# Substitutions in a nanobody against a Rubrobacter cupin domain-containing protein

The target is a cupin domain-containing protein from Rubrobacter: MEKRPHPGSERPLRGSVQRFDLGEEGRRLRSERTYEERRRNAITLRKGEGMNVVLLAMGAGDRLNEHAAPGPFGLTVLEGRVRFEAAGEASEVGEGVLITCDAGVRHSVEALEDALCLLTVAGARSGIGGS

The starting binder is a nanobody, numbered sequentially along its chain: QVQLVESGGGLVQPGGSLRLSCAASGRNFSDYSMNWVRQPPGKGLEWVSGIHSVIGAQTYADSVEGRFTIIRDNDKKMVYLQMTSLKTEDTAVYYCARTRDFESKFEYEGQGTQVTVSS

Modelled complex:
């Protein structure tokens, strides 16, 4: 039986210097079939050297149910508003607001309106003694 | 070259439980979101669950939410699907697949593992 093709690496996740236009990236995410079907789409812009960056588009009413990130992270709202719940507390997070959260803290995110968020997640660094 | 090998399928009764495993080989396993997809008899492929490589969020198809749990272990390069409260509609060949992001643009490489839910 013929094996089905596996998605290859379509773009590098690492590079010394990378530039992204977040407005353009956000428009692209919202134009893709995944967003139409799931009201959610994301792209990992960078992964490596201790810093991981994800751009996340959520349609109004969409929710990432309770989960924990593998590293401490910042959530920056670029467009719209979300409700961020963690440690028994909830806050509304609007445009220009940054929330930081420790690794392992259970949290959920609900889009109160169409939202675009930038997530910066700490990760393992390559190299000596770091991990 | 990445290989994905699914295992843990079998015959179970409705209401039963089963845990599927996916062993990955190759570099950069932690860079990819991992997914479970399934192909019911005579039907097309349908996405079941995913877990994001960076943010750790787990997502589920409506038909399985609350019954299935996806788990990943980057150190062992493993993905699991814990299935409970199984229904006859869950009968399918289950495949694991990788993507760079949530649920989009994935294809399969392994042989899959058969899950049959029947009295």
């Amino acid at each position: 039986m013929e094996k089905r093709p596996h998605p290859g690496s379509e773009r590098p996740l690492r590079g010394s210097v990378q530039r992204f236009d977040l407005g353009e990236e956000g428009r692209r995410l919202r134009s893709e079939r995944t967003y139409e079907e799931r009201r959610r789409n994301a792209i990992t812009l960078r992964k490596g050297e201790g810093m991981n960056v994800v751009l996340l588009a959520m349609g109004a009413g969409d929710r990432l149910n309770e989960h924990a990130a593998p590293g401490p992270f910042g959530l920056t709202v670029l467009e719209g508003r979300v409700r961020f719940e963690a440690a028994g507390e909830a806050s509304e997070v609007g445009e220009g607001v940054l929330i930081t959260c420790d690794a392992g803290v259970r949290h959920s995110v609900e889009a109160l309106e169409d939202a675009l968020c930038l997530l910066t997640v700490a990760g393992a660094r390559s190299g000596i003694g770091g991990s | 070259q990445v290989q994905l090998v699914e295992s843990g399928g079998g015959l179970v009764q409705p209401g039963g439980s089963l845990r599927l495993s996916c062993a990955a080989s190759g570099r950069n396993f932690s860079d990819y979101s991992m997914n479970w997809v399934r192909q019911p008899p005579g039907k097309g492929l349908e996405w079941v669950s995913g877990i994001h490589s960076v943010i750790g969020a787990q997502t589920y198809a409506d038909s399985v939410e609350g019954r299935f749990t996806i788990i990943r272990d980057n150190d062992k390069k493993m993905v699991y699907l814990q299935m409970t409260s199984l229904k006859t509609e869950d009968t399918a060949v289950y495949y694991c697949a990788r993507t760079r992001d949530f649920e989009s643009k994935f294809e399969y490489e392994g042989q899959g593992t058969q899950v049959t839910v029947s009295s």

All structures and binding changes described here are computed predictions, not experimental observations.

## Candidate 1: H52->D

In the predictions, the H52->D variant seems to bind the target far less strongly than the starting design, which remains the running best. Binder H52 rests against target V54, a hydrophobic strand residue, whereas the aspartate variant cannot be placed reliably on the target. A likely reason is that a short, charged side chain covers the valine poorly and is costly to remove from water.

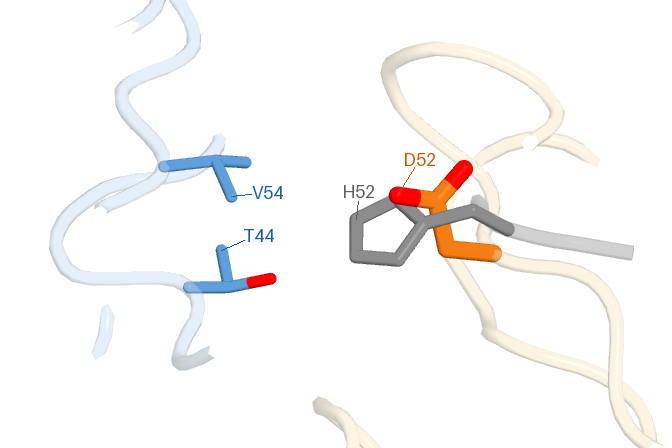
H52->D near target T44 and V54, with the old side chain in gray, the new one in orange and target residues in blue. Here and below, any dashes link polar atoms that lie close in one sampled model; only those that persist from model to model count as bonds in the text.

## Candidate 2: H52->Y and F106->D

Together, H52->Y and F106->D probably impair predicted binding severely, and neither is kept. The complex again has no well-defined arrangement. Binder F106 has no stable target contact to lose, so suspicion falls on position 52, where tyrosine may be too large for the space beside target V54. The aspartate could also disturb the binder's own loop, however, and the two effects cannot be separated.

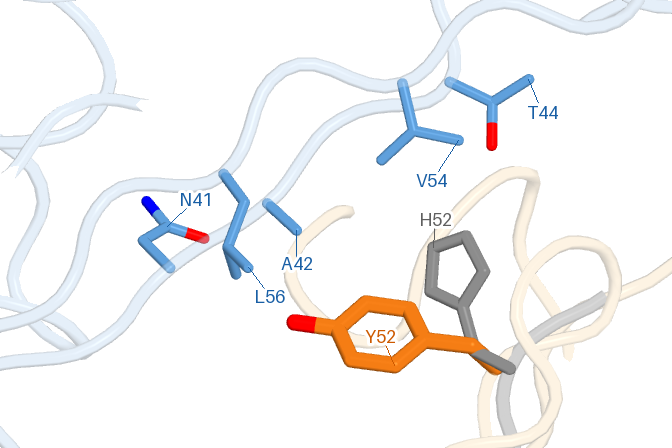
H52->Y with target N41, A42, T44, V54 and L56.

## Candidate 3: Q58->M and E107->D

With Q58->M and E107->D, the modelled complex seems about as tightly bound as the running best, which stays unchanged. Binder Q58 only grazes target E66 and H67, while methionine settles against H67. The shorter D107 gives up a faint contact with target P5, H6 and P7. The binder also shifts, and its F102 loses contact with target R40, so gains and losses may cancel.

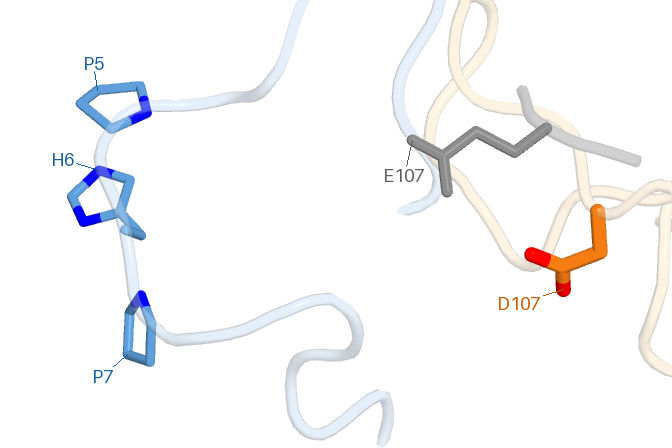
E107->D with target P5, H6 and P7.

## Candidate 4: K105->E

The sequence containing K105->E is predicted to bind with essentially unchanged tightness and is not carried forward. Binder K105 brushes target E32, and reversing its charge creates a salt bridge with target R33. Elsewhere, binder D101 gains a hydrogen bond to target T44, while binder R100 leaves target L13. The new salt bridge brings no net benefit, perhaps because water competes for both charges or because the lost packing offsets it.

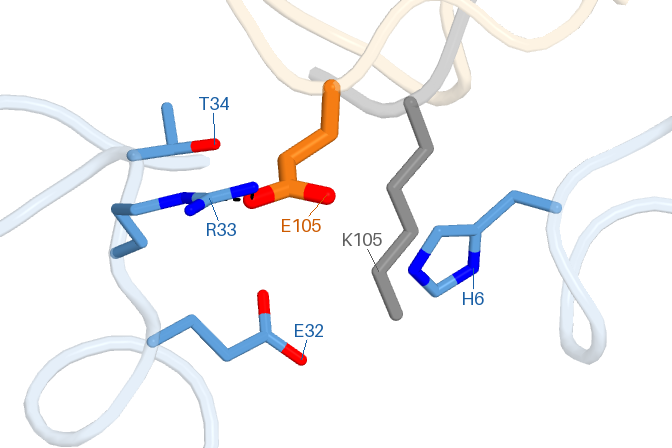
K105->E with target H6, E32, R33 and T34.

## Candidate 5: V54->N

Introducing V54->N into the binder sharply lowers its predicted affinity, so valine stays. Binder V54 nestles against target strand residues N52, V54 and V121, and the asparagine variant has no dependable binding position. Since the two side chains are similar in size, polarity is the likely problem: an amide would find few hydrogen-bond partners against the target's valines.

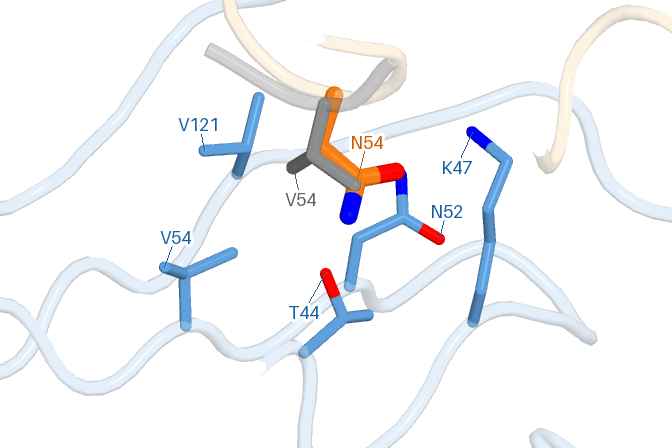
V54->N, with the variant laid onto the earlier design's pose, near target T44, K47, N52, V54 and V121.

## Candidate 6: R100->E

R100->E, when placed in the running best, shifts predicted binding favorably. Binder R100 lies against target L13 and makes a backbone hydrogen bond to target T44. Glutamate exchanges these contacts for a salt bridge with target R11. Binder D101 gains packing and a hydrogen bond with target T44, and binder S53 gains a hydrogen bond to target K47, although binder I55 loses target L119.

An acid plausibly suits the target's arginine-bearing N-terminal loop better than another positive charge does, and the closer seating of D101 may also help. This candidate becomes the running best.

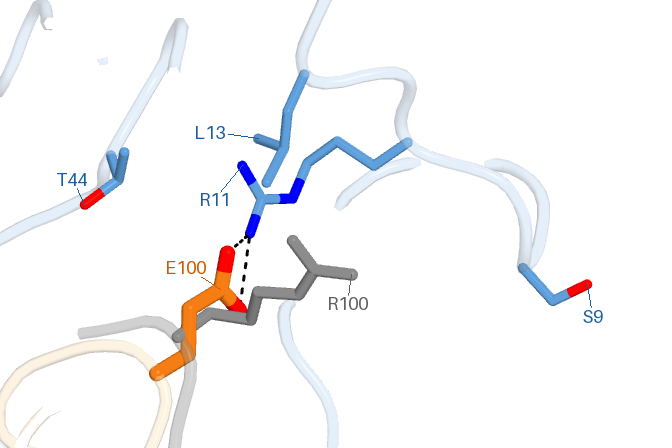
R100->E with target S9, R11, L13 and T44.

## Candidate 7: A57->Q and F102->D

The variant with A57->Q and F102->D seems, as modelled, to bind far less strongly than the running best and is dropped. Binder Q57 keeps the alanine's contacts with target L64 and H67 and adds a hydrogen bond to H67. Binder F102 packs against target R40, A42 and L56, whereas aspartate only skims target A42, I43 and T44.

The binder shifts, gaining a backbone hydrogen bond from its I55 to target H67 but losing the contacts of its H52, E65 and E100 with target V54, N65 and R11, respectively. Replacing the aromatic ring with a charge is the likelier cause, though the pair does not isolate it.

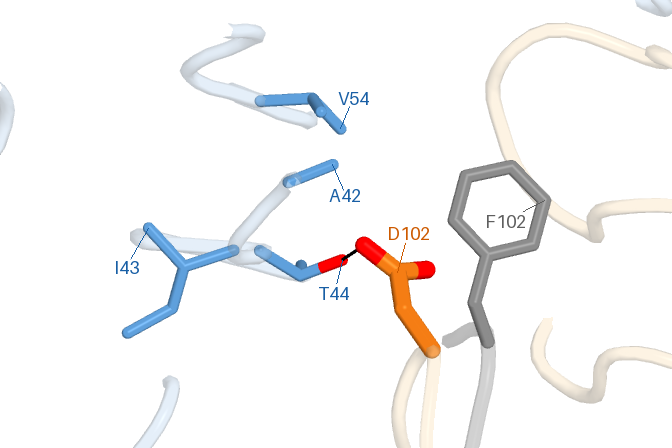
F102->D, with the old binder laid onto the new pose, near target A42, I43, T44 and V54.

## Candidate 8: E107->D

E107->D on its own probably makes no difference to predicted binding and is not kept. In this background, neither acid holds a lasting contact with the target. Shortening the side chain while preserving its charge therefore appears to leave the interface alone.

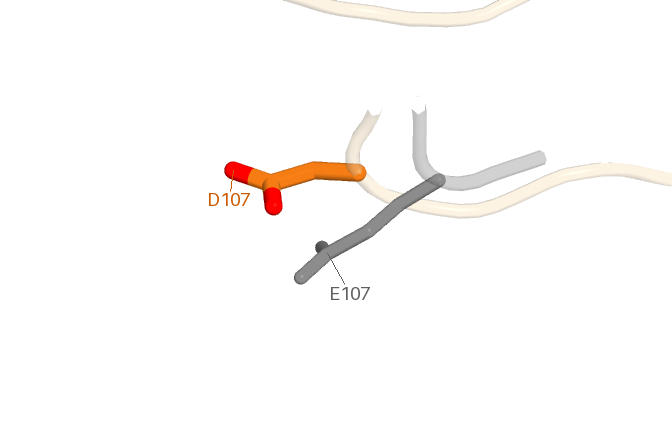
E107->D, with no target residue close enough to be drawn.

## Candidate 9: Y32->F

With Y32->F, the computed complex seems about as tightly bound as before, and tyrosine stays. Either ring at binder position 32 makes only glancing contact with target K47. The tyrosine hydroxyl, which is all that distinguishes them, apparently contributes little.

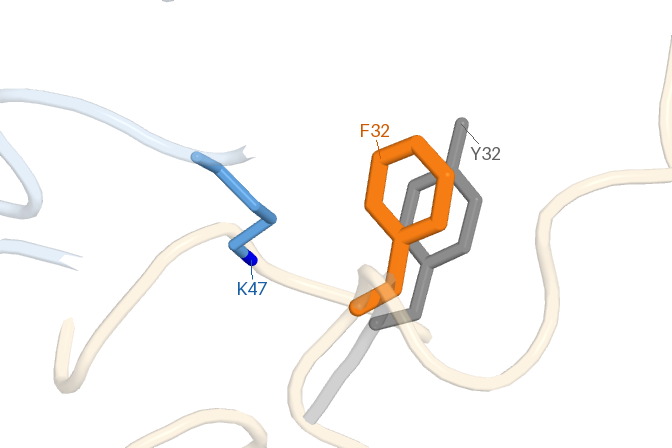
Y32->F with target K47.

## Candidate 10: F102->L

The sequence containing F102->L is predicted to bind much more loosely, so phenylalanine is retained. Binder F102 spans target R40, A42 and L56, but leucine reaches only A42. Binder E100 also loses its salt bridge with target R11, and binder D101 loses its packing with target A42 and its hydrogen bond to the backbone of target T44. A new contact between binder E103 and target R4 does not compensate.

This single substitution suggests that hydrophobicity alone is insufficient at position 102. The broad, flat ring may both fill the site and hold the neighboring binder residues in place.

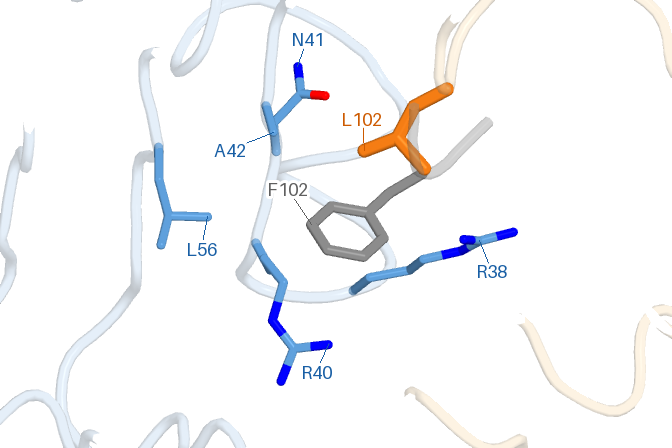
F102->L with target R38, R40, N41, A42 and L56.

## Candidate 11: H52->D

Introducing H52->D into the binder that now carries E100 greatly lowers its predicted affinity, and histidine stays. As in the starting design, binder H52 contacts target V54, and the aspartate variant finds no convincing placement. The gain at position 100 does not appear to offset a charge beside this valine.

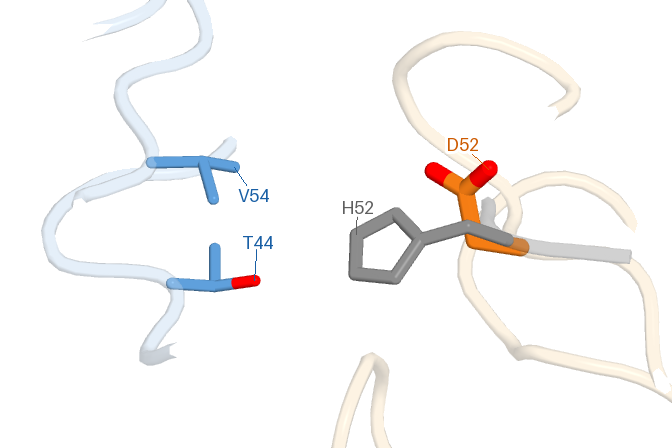
H52->D with target T44 and V54.

## Candidate 12: E103->N and S104->I

E103->N and S104->I, when placed in the running best, shift predicted binding favorably. Binder E103 gives up a salt bridge with target R4, and the asparagine only brushes target T34. Binder S104 has marginal contact with target T34 and E37, whereas isoleucine fits against target helix residues R33, T34, E37 and R38 and makes a backbone hydrogen bond to T34. Binder I55 regains target L119, while binder S53 and D101 lose their polar links to target K47 and R4, respectively.

Arginine and glutamate have nonpolar stems beneath their charged tips, which may give isoleucine a good packing surface. The contacts point to I104, but neither substitution is tested alone. Both enter the new running best.

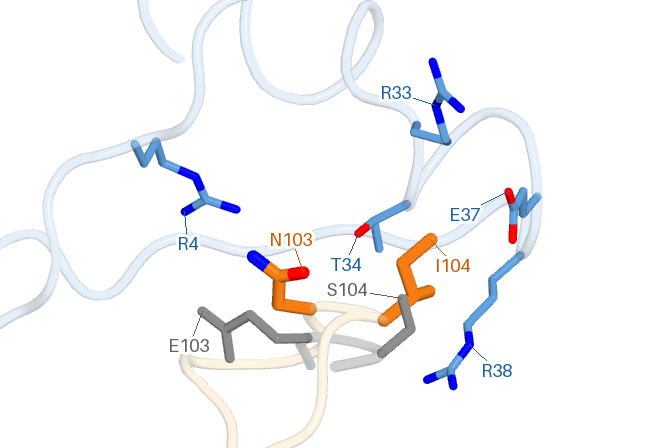
S104->I and E103->N with target R4, R33, T34, E37 and R38.

## Candidate 13: H52->D

The H52->D variant of this new running best seems, by prediction, to bind far less strongly and is discarded. Binder H52 still leans on target V54, and aspartate again leaves the binder's position uncertain. The same result in three backgrounds suggests a local requirement that contacts elsewhere do not replace.

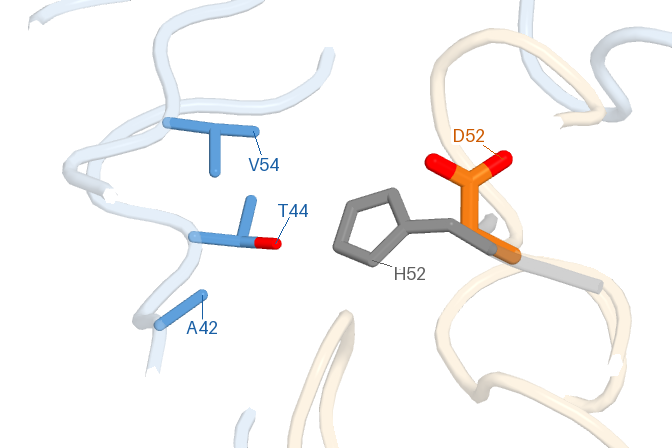
H52->D with target A42, T44 and V54.

## Candidate 14: F106->W

F106->W probably has no real effect on predicted binding and is not adopted. Binder F106 just reaches target R38, while the larger tryptophan makes no persistent target contact. Binder D101 recovers its salt bridge with target R4 without an overall gain. Position 106 seems too peripheral for a bigger ring to help.

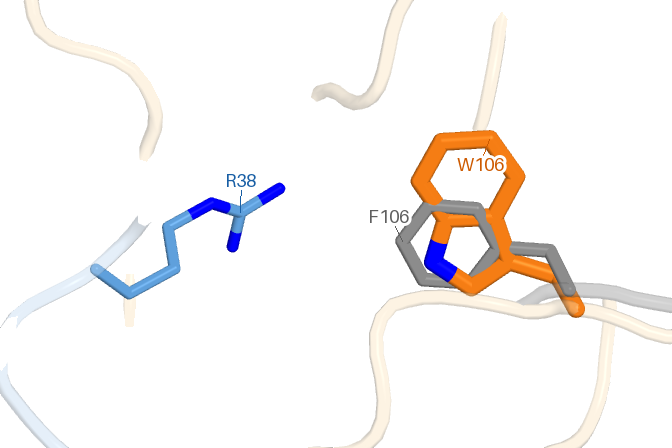
F106->W with target R38.

## Candidate 15: S30->Y and V54->Y

With S30->Y and V54->Y, the modelled complex seems far more loosely bound, and neither is kept. Binder S30 has only slight contact with target K47, while binder V54 sits against target N52, V54 and V121. With both tyrosines, no reliable arrangement emerges. Crowding at position 54 is plausible and, together with the asparagine result, suggests a need for a small nonpolar side chain. An effect of Y30 cannot be excluded.

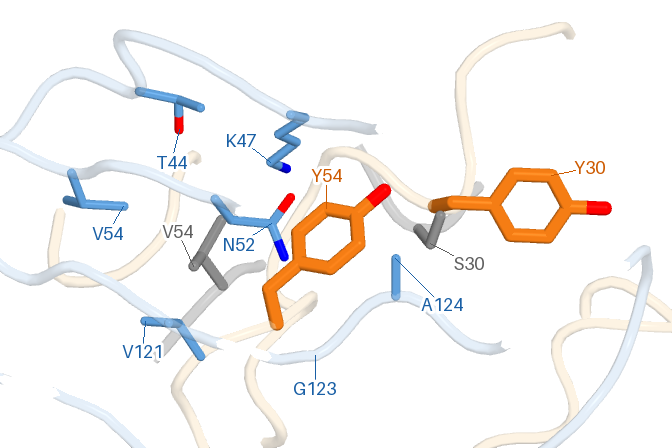
V54->Y and S30->Y with target T44, K47, N52, V54, V121, G123 and A124.

## Candidate 16: Y32->Q and F102->Y

The sequence containing Y32->Q and F102->Y is expected to bind more loosely, so the running best stands. Glutamine loses the light contact that binder Y32 now makes with target H6 and P7. Binder Y102 keeps target R40 and A42 but contacts N41 in place of L56. Binder I55 moves from target L119 to L56, and binder D101 gains a salt bridge with target R4.

The added hydroxyl may steer the ring away from the nonpolar target L56. The loss is smaller than in the candidates that remove this ring, consistent with an aromatic preference, although Q32 may share responsibility.

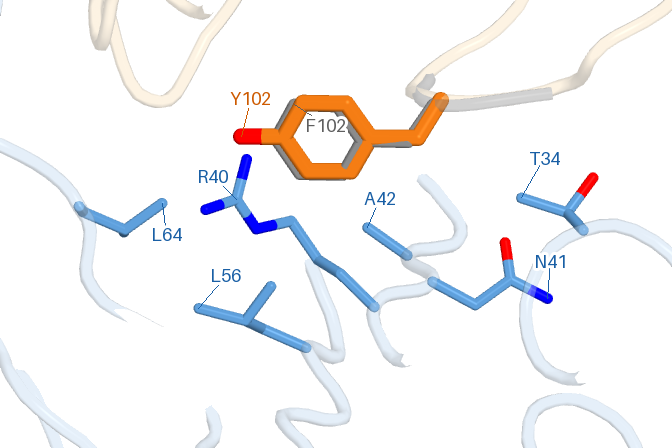
F102->Y with target T34, R40, N41, A42, L56 and L64.

## Candidate 17: D101->E and I104->E

Introducing D101->E and I104->E into the binder lowers its computed affinity by a large margin, and both are rejected. Binder E101 preserves the aspartate's packing with target A42, I43 and T44 and its hydrogen bonds to T44. Binder E104 loses the isoleucine's close fit against the helix and its backbone hydrogen bond, only grazing target T34 and R38. This suggests that the helix rewards nonpolar packing more than a charge complementary to its arginines, though a cost from the longer E101 remains possible.

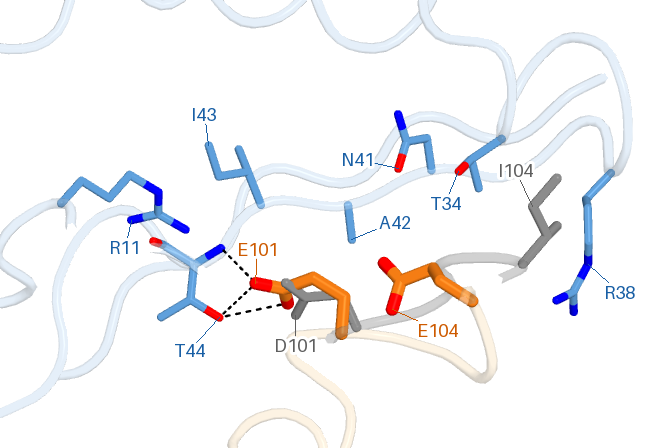
D101->E and I104->E with target R11, T34, R38, N41, A42, I43 and T44.

## The final design

The best design overall is candidate 12, carrying R100->E, E103->N and S104->I: QVQLVESGGGLVQPGGSLRLSCAASGRNFSDYSMNWVRQPPGKGLEWVSGIHSVIGAQTYADSVEGRFTIIRDNDKKMVYLQMTSLKTEDTAVYYCARTEDFNIKFEYEGQGTQVTVSS

It is predicted to bind far better than the starting design, with moderate confidence in the modelled interface.

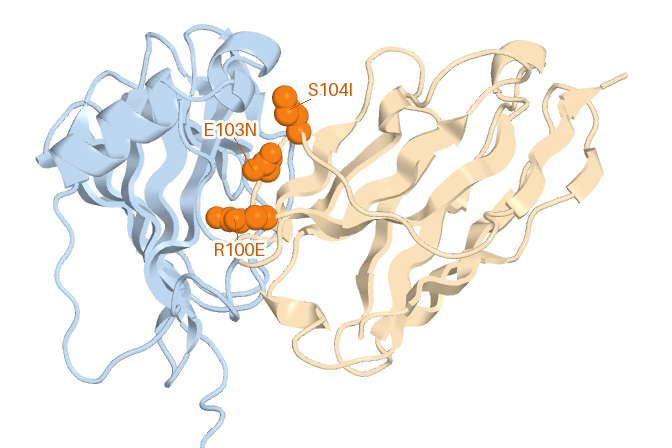
The whole final complex, with the target in pale blue, the binder in pale orange and the side chains from R100->E, E103->N and S104->I as orange spheres.

## What this target wants from a binder

On the target's strands, the predictions favor close, largely nonpolar packing. This means histidine at binder position 52 against target V54, a compact valine at binder position 54 against target N52, V54 and V121, and phenylalanine at binder position 102 across target R40, A42 and L56. Binder D31, I55, A57 and E65 add contacts, but their individual importance is untested.

Around F102, the predictions favor glutamate at binder position 100, which pairs with target R4 and R11 in the final design, alongside the retained D101 that hydrogen-bonds to target T44. Against the target helix from R33 to R38, they favor a branched hydrophobic isoleucine at binder position 104, accompanied here by N103.

The clearest things to avoid in the binder are aspartate at 52, asparagine at 54 and loss of the aromatic ring at 102. Paired substitutions also argue, less firmly, against tyrosine at any of these positions and glutamate at 104. The changes tried singly at binder positions 32, 105, 106 and 107 leave predicted binding about the same, even when they add a salt bridge.